# Side-chain changes in a nanobody against a cytochrome c oxidase copper chaperone

The surface that the nanobody covered on the cytochrome c oxidase copper chaperone of *Dendrobium catenatum* comprised a helical face and the loops flanking it. The helices presented acidic and basic side chains interspersed with isoleucines, while the loops offered asparagines, cysteines and further aliphatic groups.

Target sequence: MPGTPAISQTALTTEPDSNPKPKKNICCACPETRKLRDECIIEHGESACTKWIEAHKQCLRAEGFNVL

Starting nanobody: QVQLQESGGGLVQAGGSLRLSCAASGTTDIILDMGWYRQAPGKEREFVAAILLGSITVYADSVKGRFTISRDNAKNTVYLQMNSLKPEDTAVYYCAVATGGSRYGDDYDYWGQGTQVTVSS

Modelled complex:
């Protein structure tokens, strides 16, 4: 199998209406709120960081992820 | 160098259950986000579930209610409990991790080699 990754960063240029809105893996979406969440939790622990956790969730929802 | 060890795949009849595990070793970085992806033959890799730092869980619509992701931080291990399996769940399942190194890039830092799940009717 020619295993070279697809030569484009998108599988095709035409995006279907059927809605894969997010183009990034979830690890990597919302980099500003991700950084704030990470820095807070690493330094202070999860229970002290609800504000940044919630901000990141809201950003992920806006990007099209189905975050509970 | 980080190694991801996936296990728990196999052949199961429709309606059955499997539990996948992915243990990360060889890192001094904090493992921040962990996830499962799958790829069936002839299809693009698709998101299945993730458990992110802050106890944030996310599921693809096609698996919500049937699959449960969890993690054991002491073991640096993510699990995927797969219940009510269907033939369309047949795929190679990959785990992926993002670590707390200096990288805030555009992809996970490490991917597993994949484990085959085959659901027969």
């Amino acid at each position: 199998m020619p295993g070279t990754p697809a030569i484009s960063q998108t599988a095709l240029t035409t995006e279907p209406d059927s809605n894969p809105k997010p183009k990034k893996n979830i690890c990597c979406a919302c980099p500003e709120t991700r950084k704030l969440r990470d820095e807070c939790i690493i330094e202070h622990g999860e229970s002290a960081c609800t504000k940044w956790i919630e901000a990141h969730k809201q950003c992920l929802r806006a990007e099209g992820f189905n975050v509970l | 160098q980080v190694q991801l060890q996936e296990s728990g795949g196999g052949l199961v009849q429709a309606g059955g259950s499997l539990r996948l595990s992915c243990a990360a070793s060889g890192t001094t970085d904090i493992i921040l986000d962990m996830g499962w992806y799958r790829q069936a033959p002839g299809k693009e890799r698709e998101f299945v579930a993730a458990i992110l730092l802050g106890s944030i869980t996310v599921y693809a619509d096609s698996v919500k209610g049937r699959f449960t992701i969890s993690r054991d931080n002491a073991k640096n291990t993510v699990y995927l409990q797969m219940n009510s399996l269907k033939p369309e769940d047949t795929a190679v399942y990959y785990c992926a991790v993002a670590t707390g190194g200096s990288r805030y890039g555009d992809d996970y830092d490490y991917w597993g080699q994949g484990t085959q799940v085959t659901v027969s009717s």

All complexes described here were computed models, and the binding outcomes were predicted from them rather than measured. Each step altered the best design so far and was compared with it. Residues are numbered sequentially along each chain, not by an antibody scheme, and CDR1 to CDR3 denote the binder's variable loops.

## Contacts across the three CDRs

The first step combined S55P+D107E. In the binder, Ser55 of CDR2 had donated a hydrogen bond to target Glu46, and Asp107 of CDR3 had formed one with target Asn25. The pair was predicted to be neutral and was not kept. Glu107 preserved the Asn25 bond. Pro55 only grazed Glu46, but the backbone of binder Gly54 now bonded to that residue, perhaps compensating.

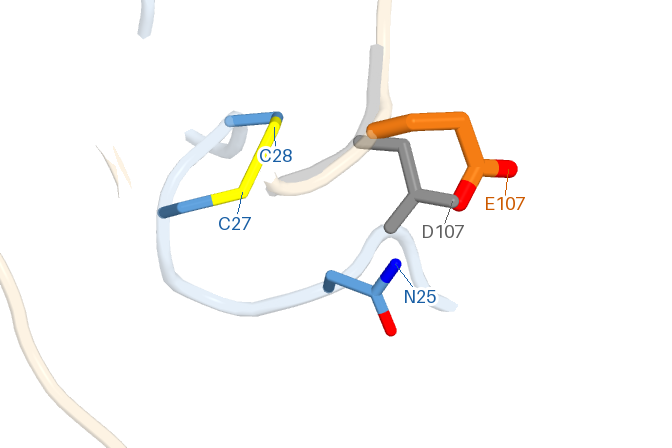
D107E beside target Asn25, Cys27 and Cys28, with the old side chain in gray, the new one in orange and target residues in blue. Here and below, any dashes link polar atoms that lie close in one sampled model; some don't hold up in repeat predictions, and the text doesn't count them.

I30R replaced a CDR1 isoleucine that rested against Ile42 on the target's helical face. Predicted binding was essentially unchanged, and the starting design stood. Arg30 found no lasting partner, which suggested that this hydrophobic contact contributed little in the starting design.

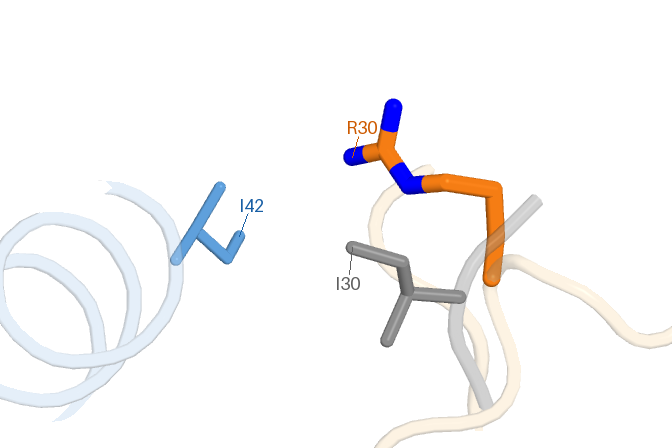
I30R with target Ile42.

L52A shortened a CDR2 leucine that lay against Ile26 in a target loop. The modelled interface deteriorated. Ala52 made only glancing contact with target Arg37, although binder Ile56 gained packing against target His56. A methyl group was probably too short to cover Ile26 as leucine had.

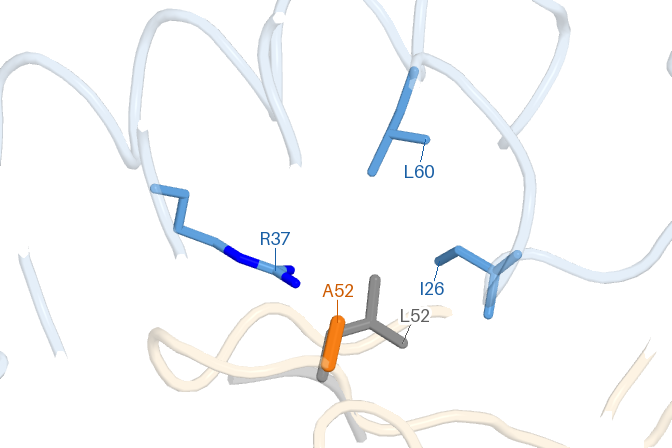
L52A among target Ile26, Arg37 and Leu60.

Y104R+Y108I exchanged two CDR3 tyrosines, Tyr104 lying against target Arg34 and Tyr108 against target Asn25 and Cys27. The result was a predicted loss. Neither replacement held a stable contact, and binder Asp107 lost its bond to Asn25, though binder Asp33 gained a salt bridge with Arg34. The broad rings may have steadied the loop on the target, but their contributions could not be separated.

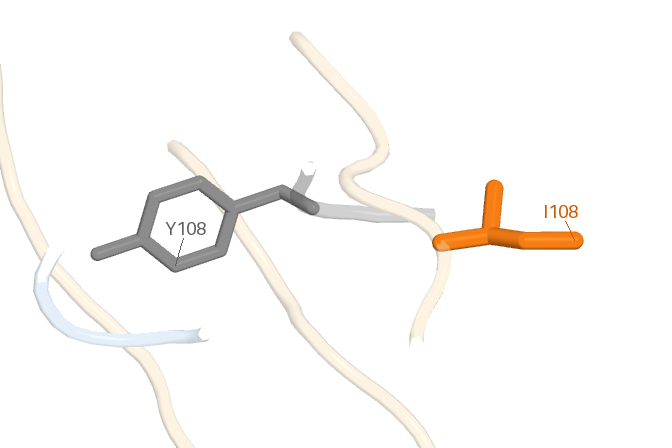
Y108I, with the old binder laid onto the new pose and no target residue near enough to draw.

D33N+D106K altered two binder aspartates: Asp33 of CDR1 formed a salt bridge with target Arg37, and Asp106 of CDR3 brushed target Cys28. The combination was predicted to be strongly deleterious. The variant could not be placed reliably on the target, so its contacts were unknown. Removing two negative charges and adding a positive one near basic target residues was a plausible cause, though neither change was tested alone.

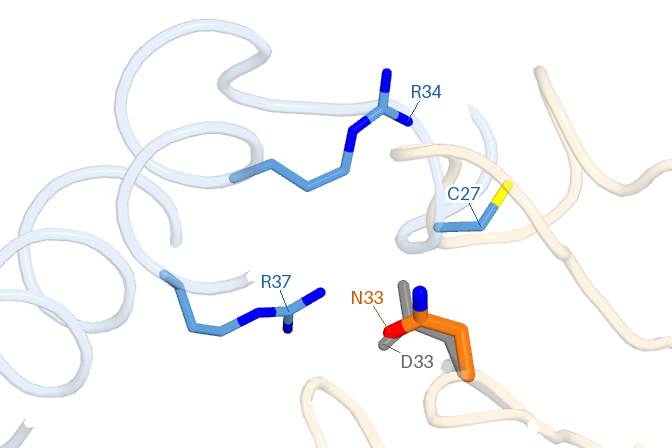
D33N near target Cys27, Arg34 and Arg37, with the variant laid onto the earlier design's pose.

S55G+D106G removed the binder serine that bonded to target Glu46 and the aspartate that skimmed target Cys28. This step was predicted to diminish binding. Both glycines made only marginal contacts, while binder Ile56 gained packing against target His56. The Glu46 bond went unreplaced here, unlike in the proline variant, and glycine may also have loosened either loop.

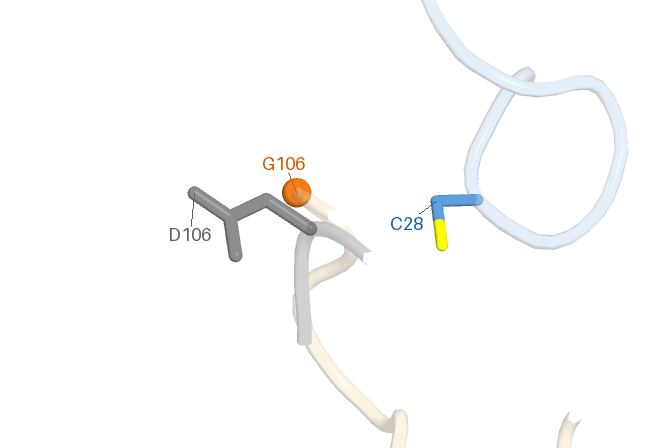
D106G next to target Cys28.

## The helical face around target Asp38 and Ile42

A98R+G100L enlarged two CDR3 residues. Ala98 had scarcely reached target Cys27, and Gly100 had no consistent partner. The step brought a large predicted gain and became the best design so far. Arg98 lay along target Cys27 and Arg34 and formed a salt bridge with target Asp38, while Leu100 met target Ile42. Binder Phe47 also settled against target Ile26, and the backbone of binder Gly105 bonded to Arg34. Together, these contacts apparently outweighed any repulsion between Arg98 and the nearby target Arg34 and Arg37, although each change's share remained unknown.

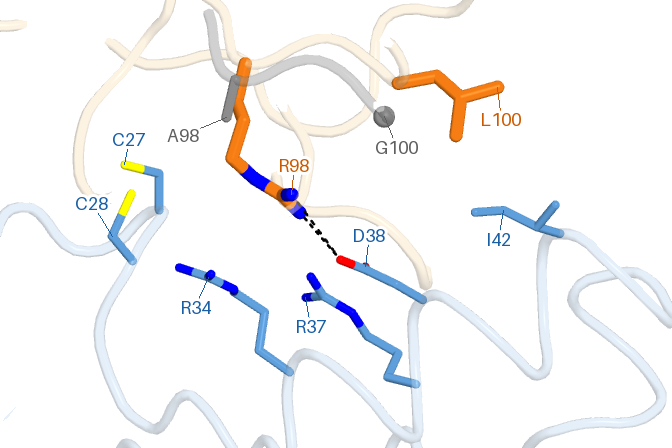
A98R+G100L with target Cys27, Cys28, Arg34, Arg37, Asp38 and Ile42.

L100Y then substituted tyrosine for the new leucine lying on target Ile42. The modelled interface improved, and the change was carried forward. Tyr100 kept the same partner, and binder Ile30 packed against Ile42 as it had at the start. The broader ring probably helped enclose this hydrophobic side chain more fully.

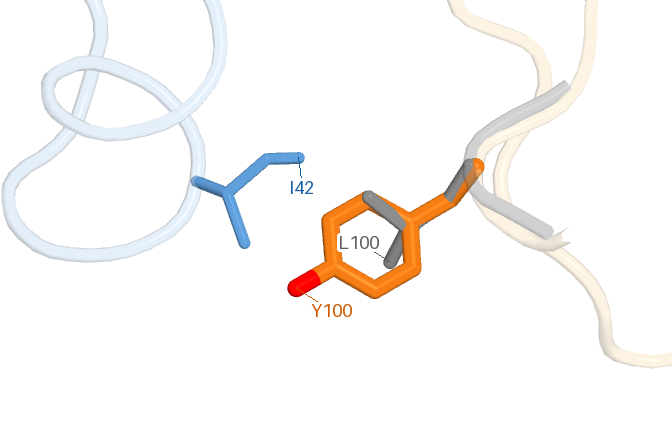
L100Y at target Ile42, with the old binder laid onto the new pose.

I30R was tried again, now with binder Ile30 sharing target Ile42 with Tyr100. In this setting it was predicted to be deleterious. Arg30 again held no stable contact, and binder Tyr104 lost the packing it had by then acquired against target Lys35. The isoleucine may have mattered more as part of a hydrophobic cluster, so its earlier dispensability did not carry over.

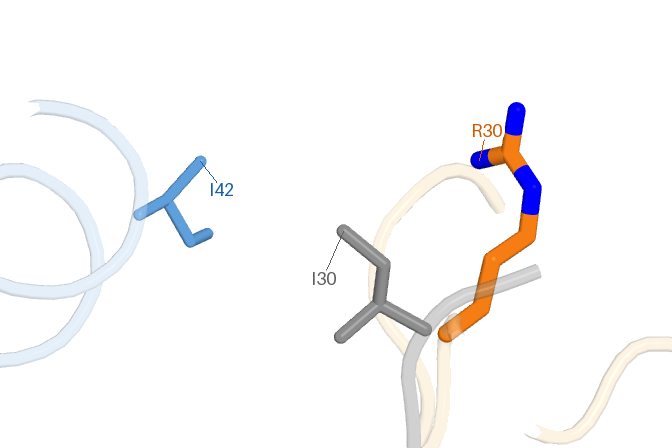
I30R shown alongside target Ile42.

## CDR3 and the target loop at Asn25

D107H replaced the binder aspartate that hydrogen-bonded to target Asn25. A large predicted loss followed. His107 gave up that bond and only brushed target Asp38. Binder Tyr37, a framework residue, also came away from Asn25, and binder Tyr104 from target Lys35. Since glutamate had earlier preserved the bond, a carboxylate here seemed to help hold CDR3 in position.

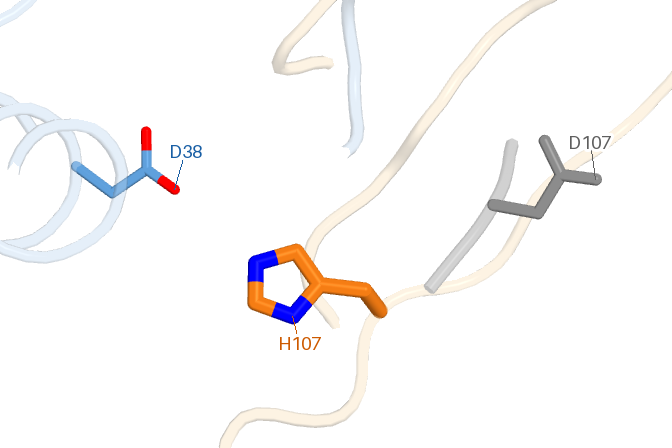
D107H near target Asp38, with the old binder laid onto the new pose.

D107F put phenylalanine in place of the same Asn25-bonded aspartate. It was predicted to diminish binding, and Asp107 was retained. The binder shifted, with Phe107 lying against target Asp38 and Ile42, and binder Thr57 and Tyr59 engaging target Leu68 and Asn66, respectively. Binder Ile30, Tyr37 and Lys64 lost their respective contacts with target Ile42, Asn25 and Asn66. The new packing apparently repaid only part of the cost of losing the polar anchor.

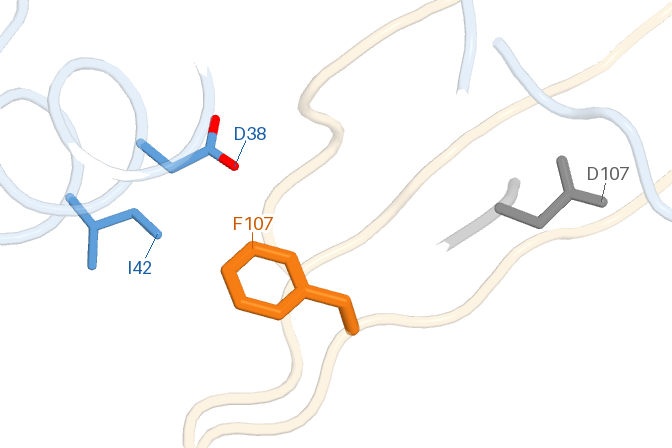
D107F with target Asp38 and Ile42, the old binder being laid onto the new pose.

## CDR2 and the neighbouring loops

L53D introduced an acid where binder Leu53 packed against target Asp38 and Ile41 and made a backbone hydrogen bond to target Arg37. The change was predicted to be neutral, and leucine stayed. Asp53 kept the backbone bond and lay against Arg37 and Ile41, while binder Tyr104 gained a hydrogen bond to target Glu39. Attraction to Arg37 may have balanced repulsion from Asp38, and the backbone bond evidently did not require leucine.

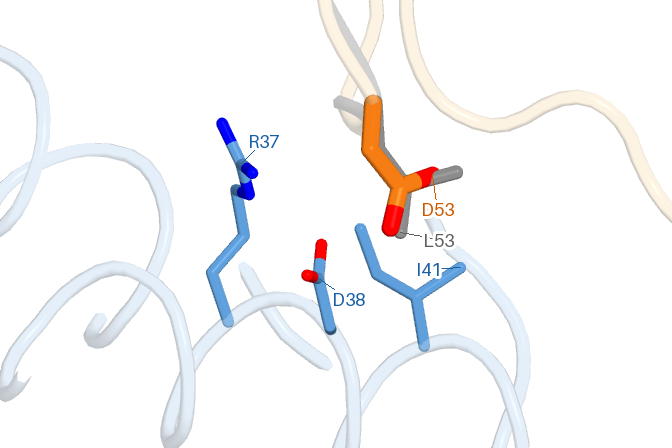
L53D among target Arg37, Asp38 and Ile41.

L32Y+V58R enlarged Leu32 of CDR1, which lightly touched target Asp38 and Ile42, and Val58 of CDR2, which sat against target Ile26 and Val67. The modelled interface deteriorated sharply, and no dependable binding arrangement emerged. A long, charged arginine would be expected to suit that hydrophobic site poorly, but the tyrosine could also have been responsible.

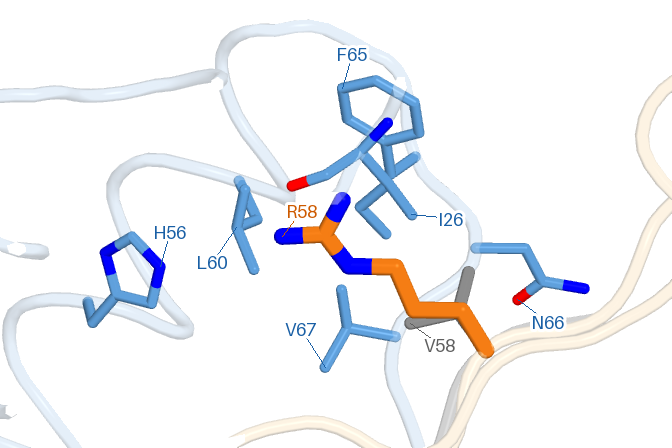
V58R near target Ile26, His56, Leu60 and Val67, with the variant laid onto the earlier design's pose.

V58A changed only the valine between target Ile26 and Val67. It was predicted to boost binding and became the best design so far. Ala58 kept just the Val67 contact, and binder Lys64 lost its hydrogen bond to target Asn66, so the contacts did not explain the gain. Possibly a smaller side chain let this strand settle closer to the target's C-terminal segment.

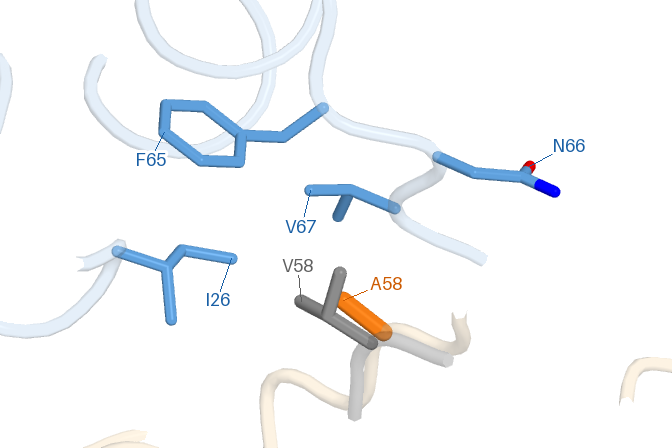
V58A with target Ile26, Phe65, Asn66 and Val67.

L52A was repeated in this background, where binder Leu52 still rested on target Ile26. The predicted loss was large. Ala52 again merely grazed target Arg37, and new contacts from binder Tyr37 to target Asn25 and from binder Leu53 to Arg37 did not compensate. With position 58 no longer covering Ile26, the leucine may have become more important.

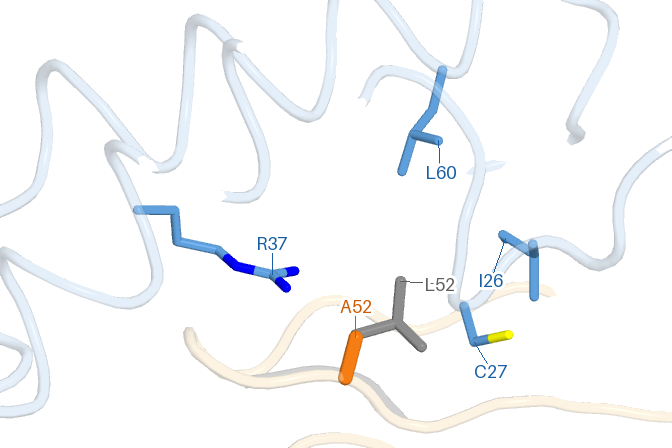
L52A with target Ile26, Cys27, Arg37 and Leu60.

L32I+D106G altered binder Leu32, at the fringe of target Asp38 and Ile42, and binder Asp106, which by now formed a salt bridge with target Lys24. The pair was predicted to be deleterious. Ile32 remained peripheral, and Gly106 only skimmed target Cys28. Binder Phe47 and Arg103 lost contacts with target Ile26 and Arg34, respectively, while binder Leu53 and Tyr100 gained packing against target Arg37 and Asp38. The missing salt bridge was a likely cause, though the changes were not separated.

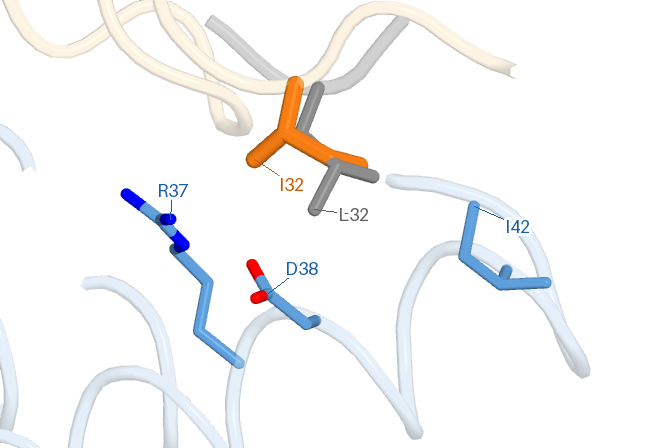
L32I beside target Arg37, Asp38 and Ile42.

## The interface as a whole

The best design overall carried V58A+A98R+G100Y. It showed a large predicted gain over the starting nanobody, and its interface was modelled with confidence.

Final nanobody: QVQLQESGGGLVQAGGSLRLSCAASGTTDIILDMGWYRQAPGKEREFVAAILLGSITAYADSVKGRFTISRDNAKNTVYLQMNSLKPEDTAVYYCAVRTYGSRYGDDYDYWGQGTQVTVSS

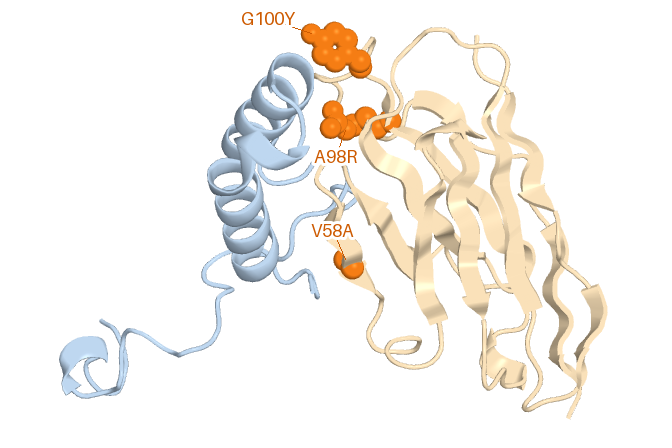
The whole final complex, with the target in pale blue, the binder in pale orange and the side chains that differ from the start as orange spheres.

On the target's helical face, the predictions favored complementary charges beside hydrophobic cover. Binder Arg98 paired with target Asp38 and binder Asp33 with target Arg37, while binder Ile30 and Tyr100 shared target Ile42, tyrosine being preferred to leucine at position 100. Binder position 53, which bonded through its backbone, accepted either leucine or aspartate.

At the target's loops, they favored a bulky aliphatic residue at binder position 52 against Ile26, a carboxylate at 107 for Asn25, and a small residue at 58 against Val67, flanked by binder Thr57 and Tyr59 on target Leu68. Evidence from paired changes also supported keeping binder Tyr104, Tyr108 and Asp106.

The models argued against truncating binder Leu52, replacing Asp107 with a ring, or placing arginine at position 30 once Tyr100 was present. Less certainly, because these changes were never isolated, they also disfavored removing the acids at binder positions 33 and 106 or putting a long, charged side chain at 58.